Minibinder design against UPF0235 protein FV233_02995

The binder covered a surface of loops and adjoining strands on UPF0235 protein FV233_02995 from Alphaproteobacteria, where prolines and a valine lay among charged side chains. All structures and outcomes here were computed, with no affinity measured.

Target sequence: MRLTVRLTPRGGRDAVDGWIRDADGAPCLKVRVAAPPVDGAANTALERLIAGSLRIAAGAVQIVAGHQGRMKRLEITGVDDEALAKVFGVPG

Starting binder, with 79 residues and three helices: SKKEKKRKRNRALLKDPEFKRQLGRVEGREHRKFERELRRLARRGRLTEAAEDRAYDRFAARMQRAYLRLVARFRRARQ

Predicted complex (target, then binder):
């Protein structure tokens, strides 16, 4: 399944902050990572945070677009919308 | 790939306490620039989601450049 994430550049711990809507009205998940945006470190931390939250293997979460941007598109294997909503809530 | 192996070697420095301290200072400075940019946009009534995303992209680009400079400095010191 596909998931859009908006990375928040705030220090502190890794966290999922909840759902927002992008400019087109599409749901996206607000996420914070402590890792700085250097050499893929923030991307790796994001993948691990989402996989850990869903209790799935890290390799099941892959960034497929937006590697250098704040908005990232993820492909997640082995979960559906219901599983996502159980962990992160339903988009508002 | 050759690029990916280099990234892994460089990222090992993220565990080095002195490298972390210096990178943390850089991140603090660059983040303050990012915040100032957002405040200027807000005062002018131009703070949109797209504008925030562009400001973040500039912040991330500055961070990457500063990080690579720190990596080069640390690797030279170890030679």
């Amino acid at each position: 399944m596909r998931l859009t994430v908006r990375l928040t550049p705030r220090g502190g711990r890794d966290a999922v902050d909840g759902w927002i809507r992008d400019a087109d009205g599409a749901p996206c998940l607000k996420v914070r990572v402590a890792a700085p945006p250097v050499d893929g470190a923030a991307n790796t931390a994001l993948e691990r945070l989402i996989a850990g939250s869903l209790r799935i293997a890290a390799g099941a979460v892959q960034i497929v677009a937006g590697h250098q941007g704040r908005m990232k598109r993820l492909e997640i294997t082995g979960v559906d919308d219901e599983a996502l909503a159980k962990v992160f809530g339903v988009p508002g | 790939s050759k690029k990916e192996k280099k990234r892994k070697r460089n990222r090992a420095l993220l565990k080095d306490p002195e490298f972390k301290r210096q990178l943390g200072r850089v991140e603090g400075r660059e983040h303050r620039k990012f915040e100032r940019e957002l405040r200027r946009l807000a005062r002018r009534g131009r703070l949109t989601e797209a504008a925030e995303d562009r400001a973040y992209d500039r912040f991330a680009a500055r961070m990457q450049r500063a990080y690579l400079r720190l990596v080069a400095r640390f690797r030279r010191a170890r030679q």

Initially, binder helix 1 met target D39 and A41, helix 2 met target P9, and helix 3 ran from target R6 and R70 to the loop carrying P37, V38 and D39. Each trial changed the incumbent, the best binder so far, and was compared with it.

Trial 1. E to Q at position 52, D to N at 53 and F to I at 59 were predicted to loosen binding. On helix 3, E52 had formed salt bridges with target R6 and R70, and D53 with target R6. The neutral amides only grazed the target, while I59 lost the ring's packing against target P9 and P37. Either kind of loss could have mattered.

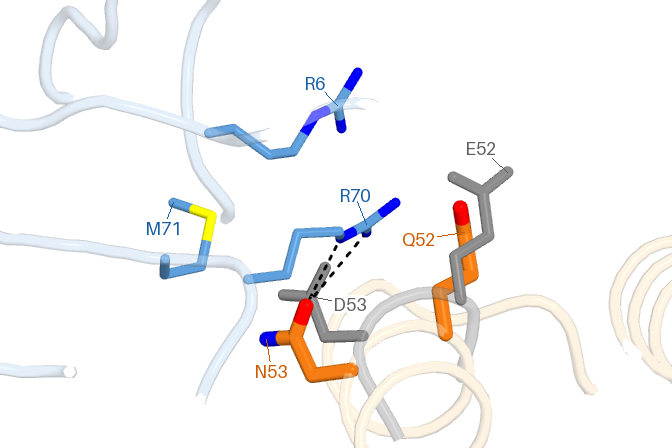
D to N at position 53 and E to Q at 52 near target R6, R70 and M71, with old side chains gray, new ones orange and target residues blue. Here and below, any dashes link polar atoms that lie close in one sampled model; the text goes by what most predictions agree on, which may be fewer bonds.

Trial 2. Y to F at position 67 gave stronger modelled binding and was carried forward. The helix 3 ring still lay against target V38 and D39. Its hydrogen bond to D39 went with the hydroxyl, but binder N10 gained one there, suggesting that position 67 mainly needed to supply packing.

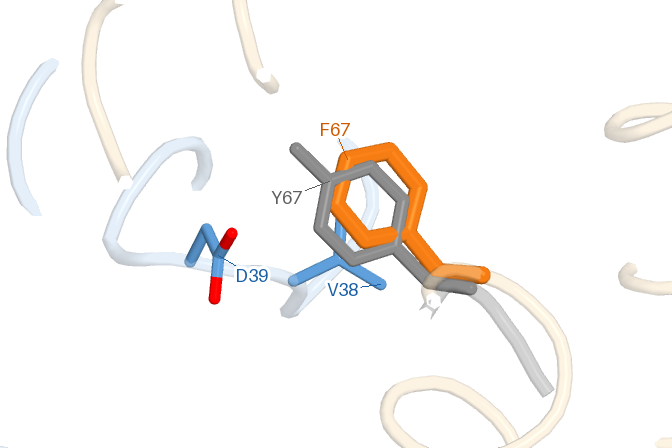
Y to F at position 67, beside target V38 and D39.

Trial 3. R to A at position 11, H to F at 31 and Y to H at 56 yielded a binder predicted to be much looser. R11 and H31 had hydrogen-bonded to the target backbone at D39 and P9 respectively, which their replacements' side chains could not do. Y56 had rested on target P9 and R70. The variant could not be placed reliably, and no single cause was isolated.

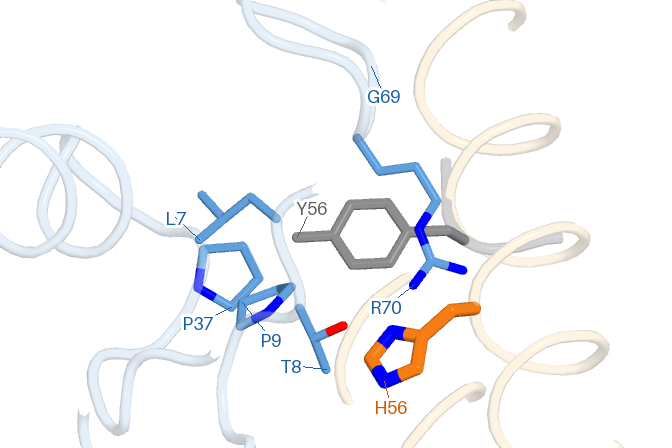
Y to H at position 56, near target P9, P37 and R70.

Trial 4. With L to R at position 23, computed affinity was far lower than the incumbent's. This helix 2 leucine had only brushed target P36, and no dependable complex emerged with arginine. So light a contact did not explain the drop, though the charge may have disturbed the binder's own packing.

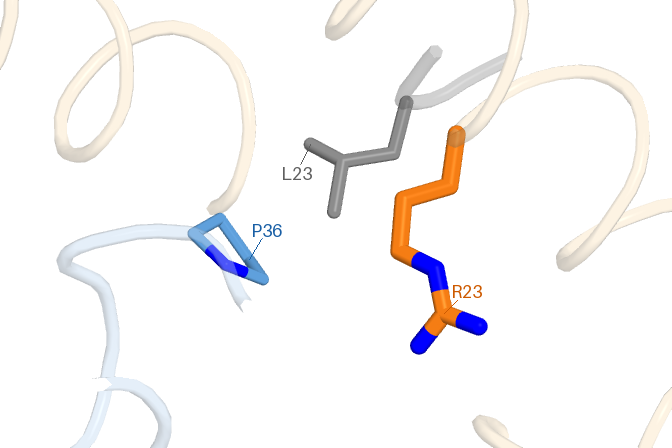
L to R at position 23, beside target P36.

Trial 5. After L to F at position 23, F to W at 67 and L to A at 68, affinity was expected to decrease. F23 settled against target P36 and V38, and W67 added a hydrogen bond to target D39. However, binder M63 lost target V38, binder Q64 lost its bond to the D39 side chain, and A68 made no lasting contact. The larger rings may have displaced useful neighbours.

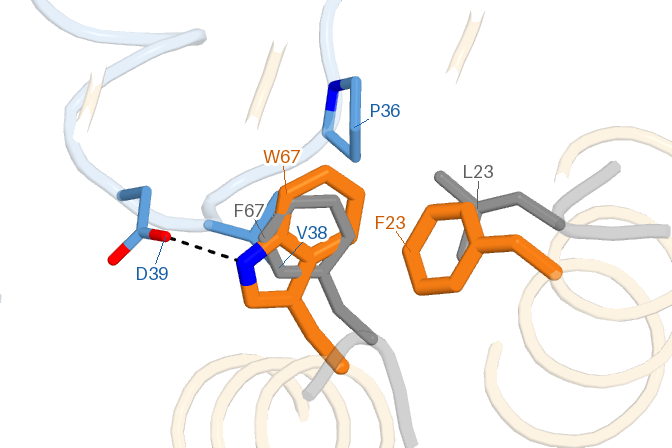
F to W at position 67 and L to F at 23, with target P36, V38 and D39.

Trial 6. E to R at position 52, D to E at 53, Q to M at 64 and F to Y at 67 were a large predicted loss for binding. R52 put positive charge beside target R70, although E53 kept a salt bridge there. M64 traded hydrogen bonds with target D39 for packing against V38, and Y67 bonded to D39 while binder N10 let go. Repulsion and lost polar contacts were plausible causes.

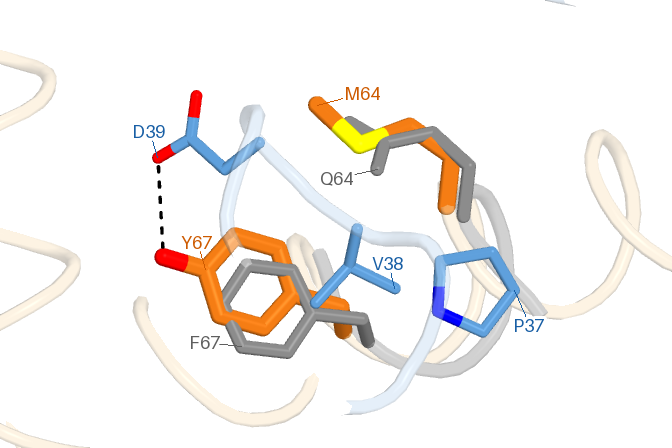
F to Y at position 67 and Q to M at 64, with target P37, V38 and D39.

Trial 7. Taken alone, Q to D at position 64 was predicted to make binding much less tight. The helix 3 glutamine had hydrogen-bonded to the backbone and side chain of target D39, and the variant found no convincing placement. Aspartate, shorter and lacking an amide donor, probably lost those bonds and repelled D39.

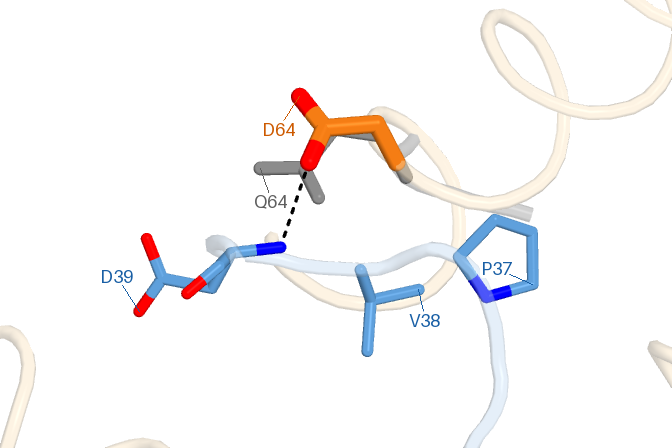
Q to D at position 64, near target P37, V38 and D39.

Trial 8. Y to T at position 56 left modelled binding far weaker. Tyrosine had spanned target P9 and R70 from helix 3, whereas threonine reached only P9. Binder H31 also stopped packing against that proline. The site appeared to need the ring's breadth and reach.

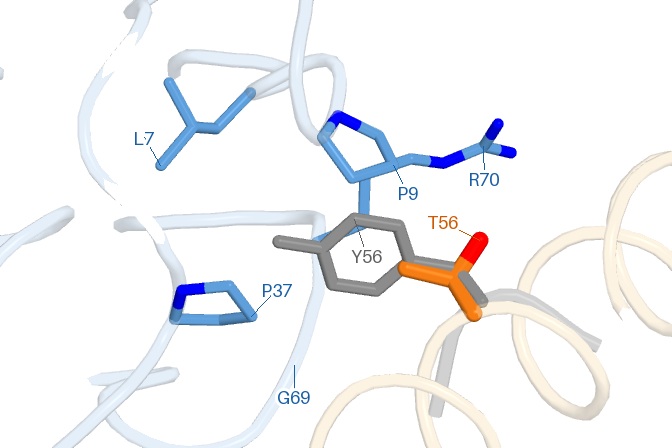
Y to T at position 56, near target P9, G69 and R70.

Trial 9. L to D at position 14, D to H at 53, D to E at 57 and F to L at 67 made a much looser binder in the prediction. L14 and D57 had been marginal contacts, but D53 had paired with target R6 and R70, and F67 had covered target V38 and D39. Without a trustworthy complex, the cause stayed unresolved.

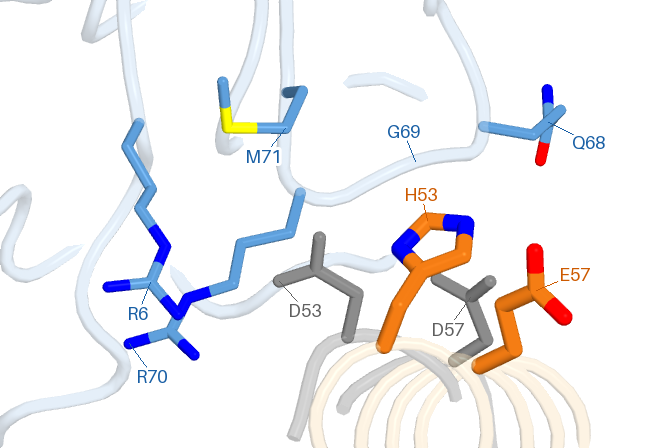
D to H at position 53 and D to E at 57, overlaid on the earlier pose near target R6, G69 and R70.

Trial 10. For R to E at position 11, K to D at 15, E to P at 49 and E to Y at 52, computed affinity was much lower. R11 had held target D39, while E49 and E52 had paired with target arginines. No reliable arrangement emerged. An acid near D39, missing salt bridges and a proline in helix 3 could each have contributed.

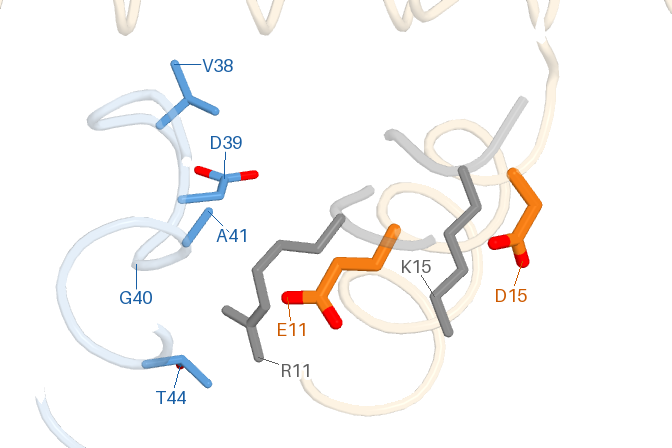
R to E at position 11 and K to D at 15, overlaid on the earlier pose near target D39 and A41.

Trial 11. With R to Q at position 7, D to T at 53 and A to L at 60, affinity was expected to increase, and this variant became the incumbent. Where alanine had touched only target P37, L60 also reached G69 and R70. Q7 stayed against target D39, binder L14 gained target P36 and V38, and binder L23 gained P36. The added packing perhaps outweighed losing position 53's salt bridges, E52's pairing with target R6 and helix 2's packing against target P9.

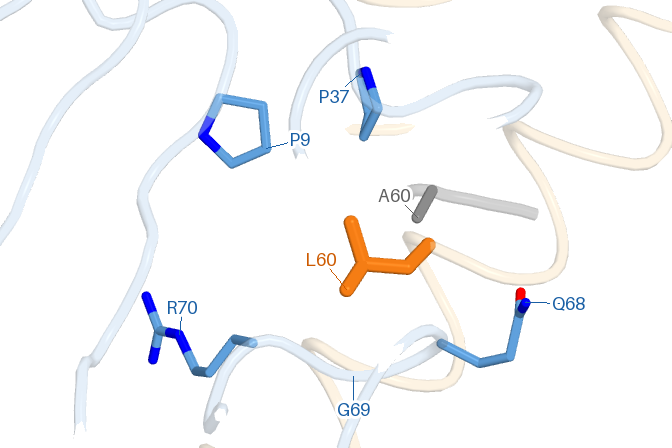
A to L at position 60, with target P37, G69 and R70.

Trial 12. L to Q at position 14, E to R at 49, E to M at 52 and Y to R at 56 amounted to a heavy predicted loss. They replaced L14 at target P36 and V38, Y56 at target P9, and the acid paired with target R70. The new placement was uncertain, but added positive charge probably suited this arginine-rich region poorly.

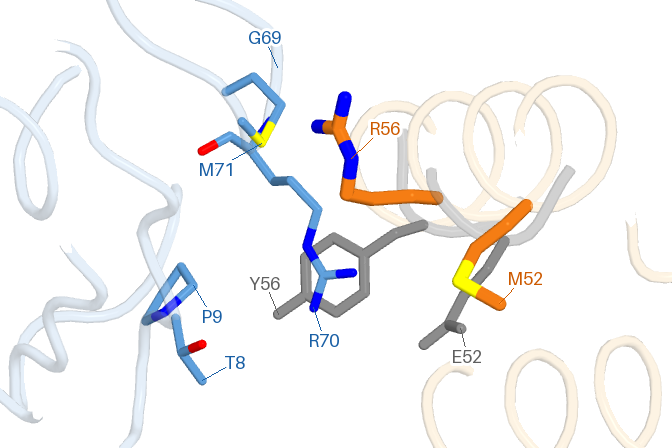
Y to R at position 56 and E to M at 52, overlaid on the earlier pose near target P9 and R70.

Trial 13. Together, A to E at position 12, K to A at 20 and E to Q at 27 were predicted to loosen binding greatly. Positions 12 and 20 made no lasting target contact before or after. On helix 2, Q27 still touched target R10 but lacked glutamate's salt bridge, and binder L14 lost target V38. Whether these losses caused the drop was unclear.

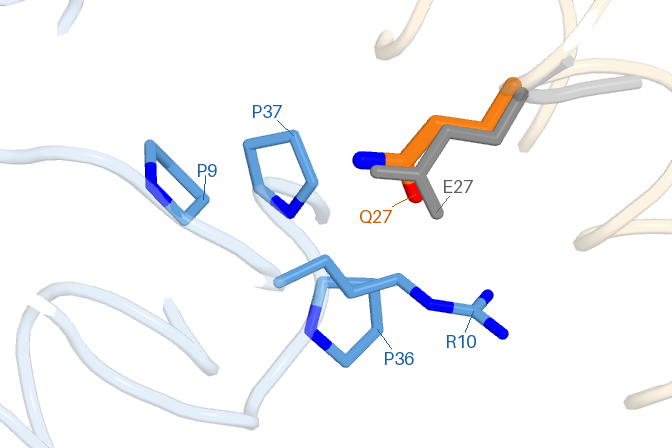
E to Q at position 27, near target P9 and R10.

Trial 14. L to Y at position 14, Y to R at 56 and L to I at 60 made modelled binding much weaker. The old side chains had lain against target P36, P9 and P37 respectively, and the variant had no credible placement. R56 may have repelled target R70, while bulky tyrosine and beta-branched isoleucine may have fitted less well than the leucines.

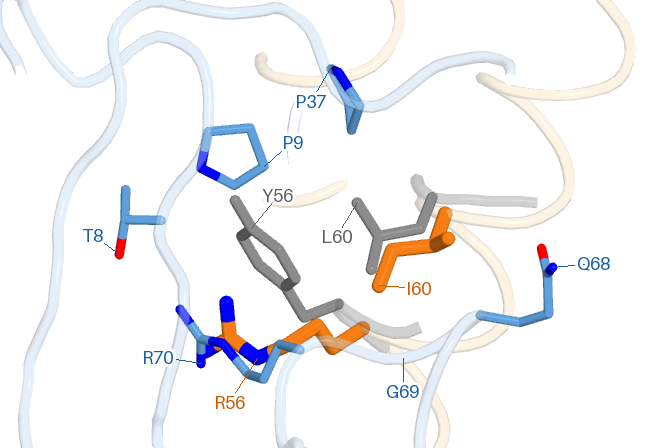
L to I at position 60 and Y to R at 56, overlaid on the earlier pose near target P9, P37 and R70.

Trial 15. A to E at position 12, K to A at 20, E to Q at 27 and L to A at 38 gave a binder predicted to be tighter, and were kept. Position 27 exchanged its salt bridge with target R10 for a hydrogen bond to the backbone of target P9, and binder L14 again lost target V38. Only A38 distinguished this variant from trial 13, so it made the difference in this background. Neither residue at 38 steadily touched the target, but the smaller one perhaps let helix 2 settle differently.

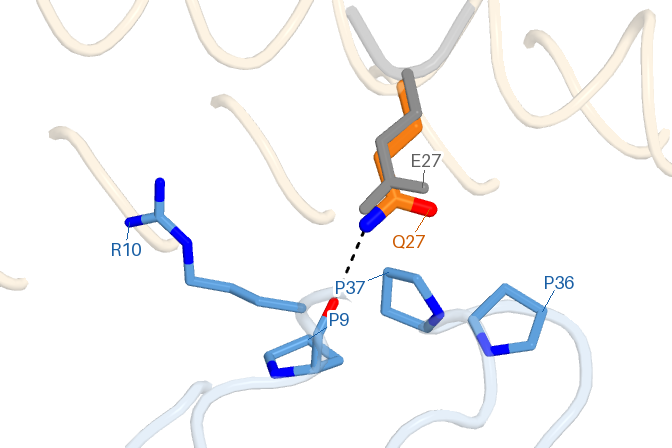
E to Q at position 27, with target P9, R10, P36 and P37.

Trial 16. With R to Y at position 11, L to H at 14, E to L at 49 and E to K at 52, computed affinity fell far below the incumbent's. R11 had bonded to the backbone of target D39, L14 and E49 had touched target P36 and D22, and E52 had paired with target R70. No dependable complex resulted, leaving charge reversal beside R70 as one possible cause.

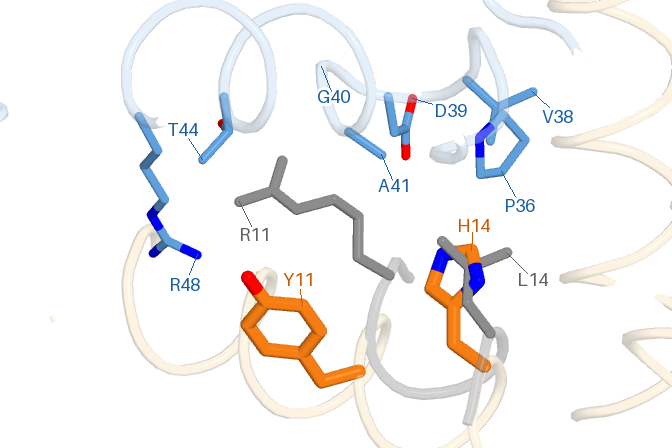
R to Y at position 11 and L to H at 14, overlaid on the earlier pose near target P36, D39 and A41.

The best design came from trial 15 and included the changes from trials 2 and 11. Its predicted binding was far better than the starting binder's, with a confidently modelled interface.

Final sequence: SKKEKKQKRNRELLKDPEFARQLGRVQGREHRKFEREARRLARRGRLTEAAETRAYDRFLARMQRAFLRLVARFRRARQ

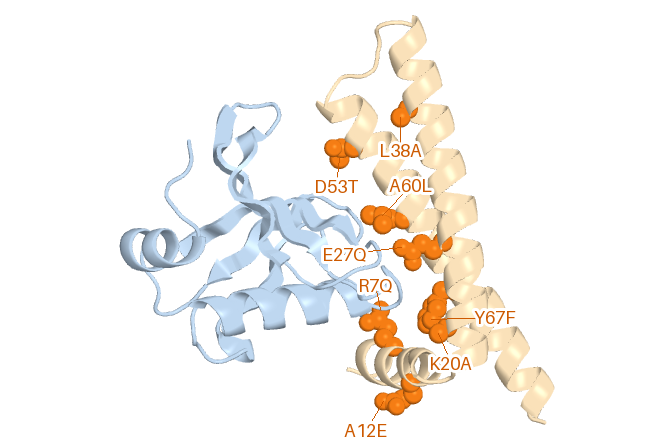
The final complex, with the target pale blue, the binder pale orange and side chains differing from the start as orange spheres.

Overall, the predictions favored nonpolar packing from helix 3: tyrosine at 56 over target P9 and R70, leucine at 60 and methionine at 63 against target P37, and phenylalanine at 67 on target V38 and D39. Binder leucines 14 and 23 covered target P36. The favored polar contacts were hydrogen bonds from binder N10, R11 and Q64 to target D39, and an acid at 52 facing target R70. Glutamine at 27, with E12 and A20, was favored only alongside alanine at 38. The clearest things to avoid were aspartate at 64, threonine at 56 and arginine at 23. Combined changes also argued, less directly, against positive charge near target R70.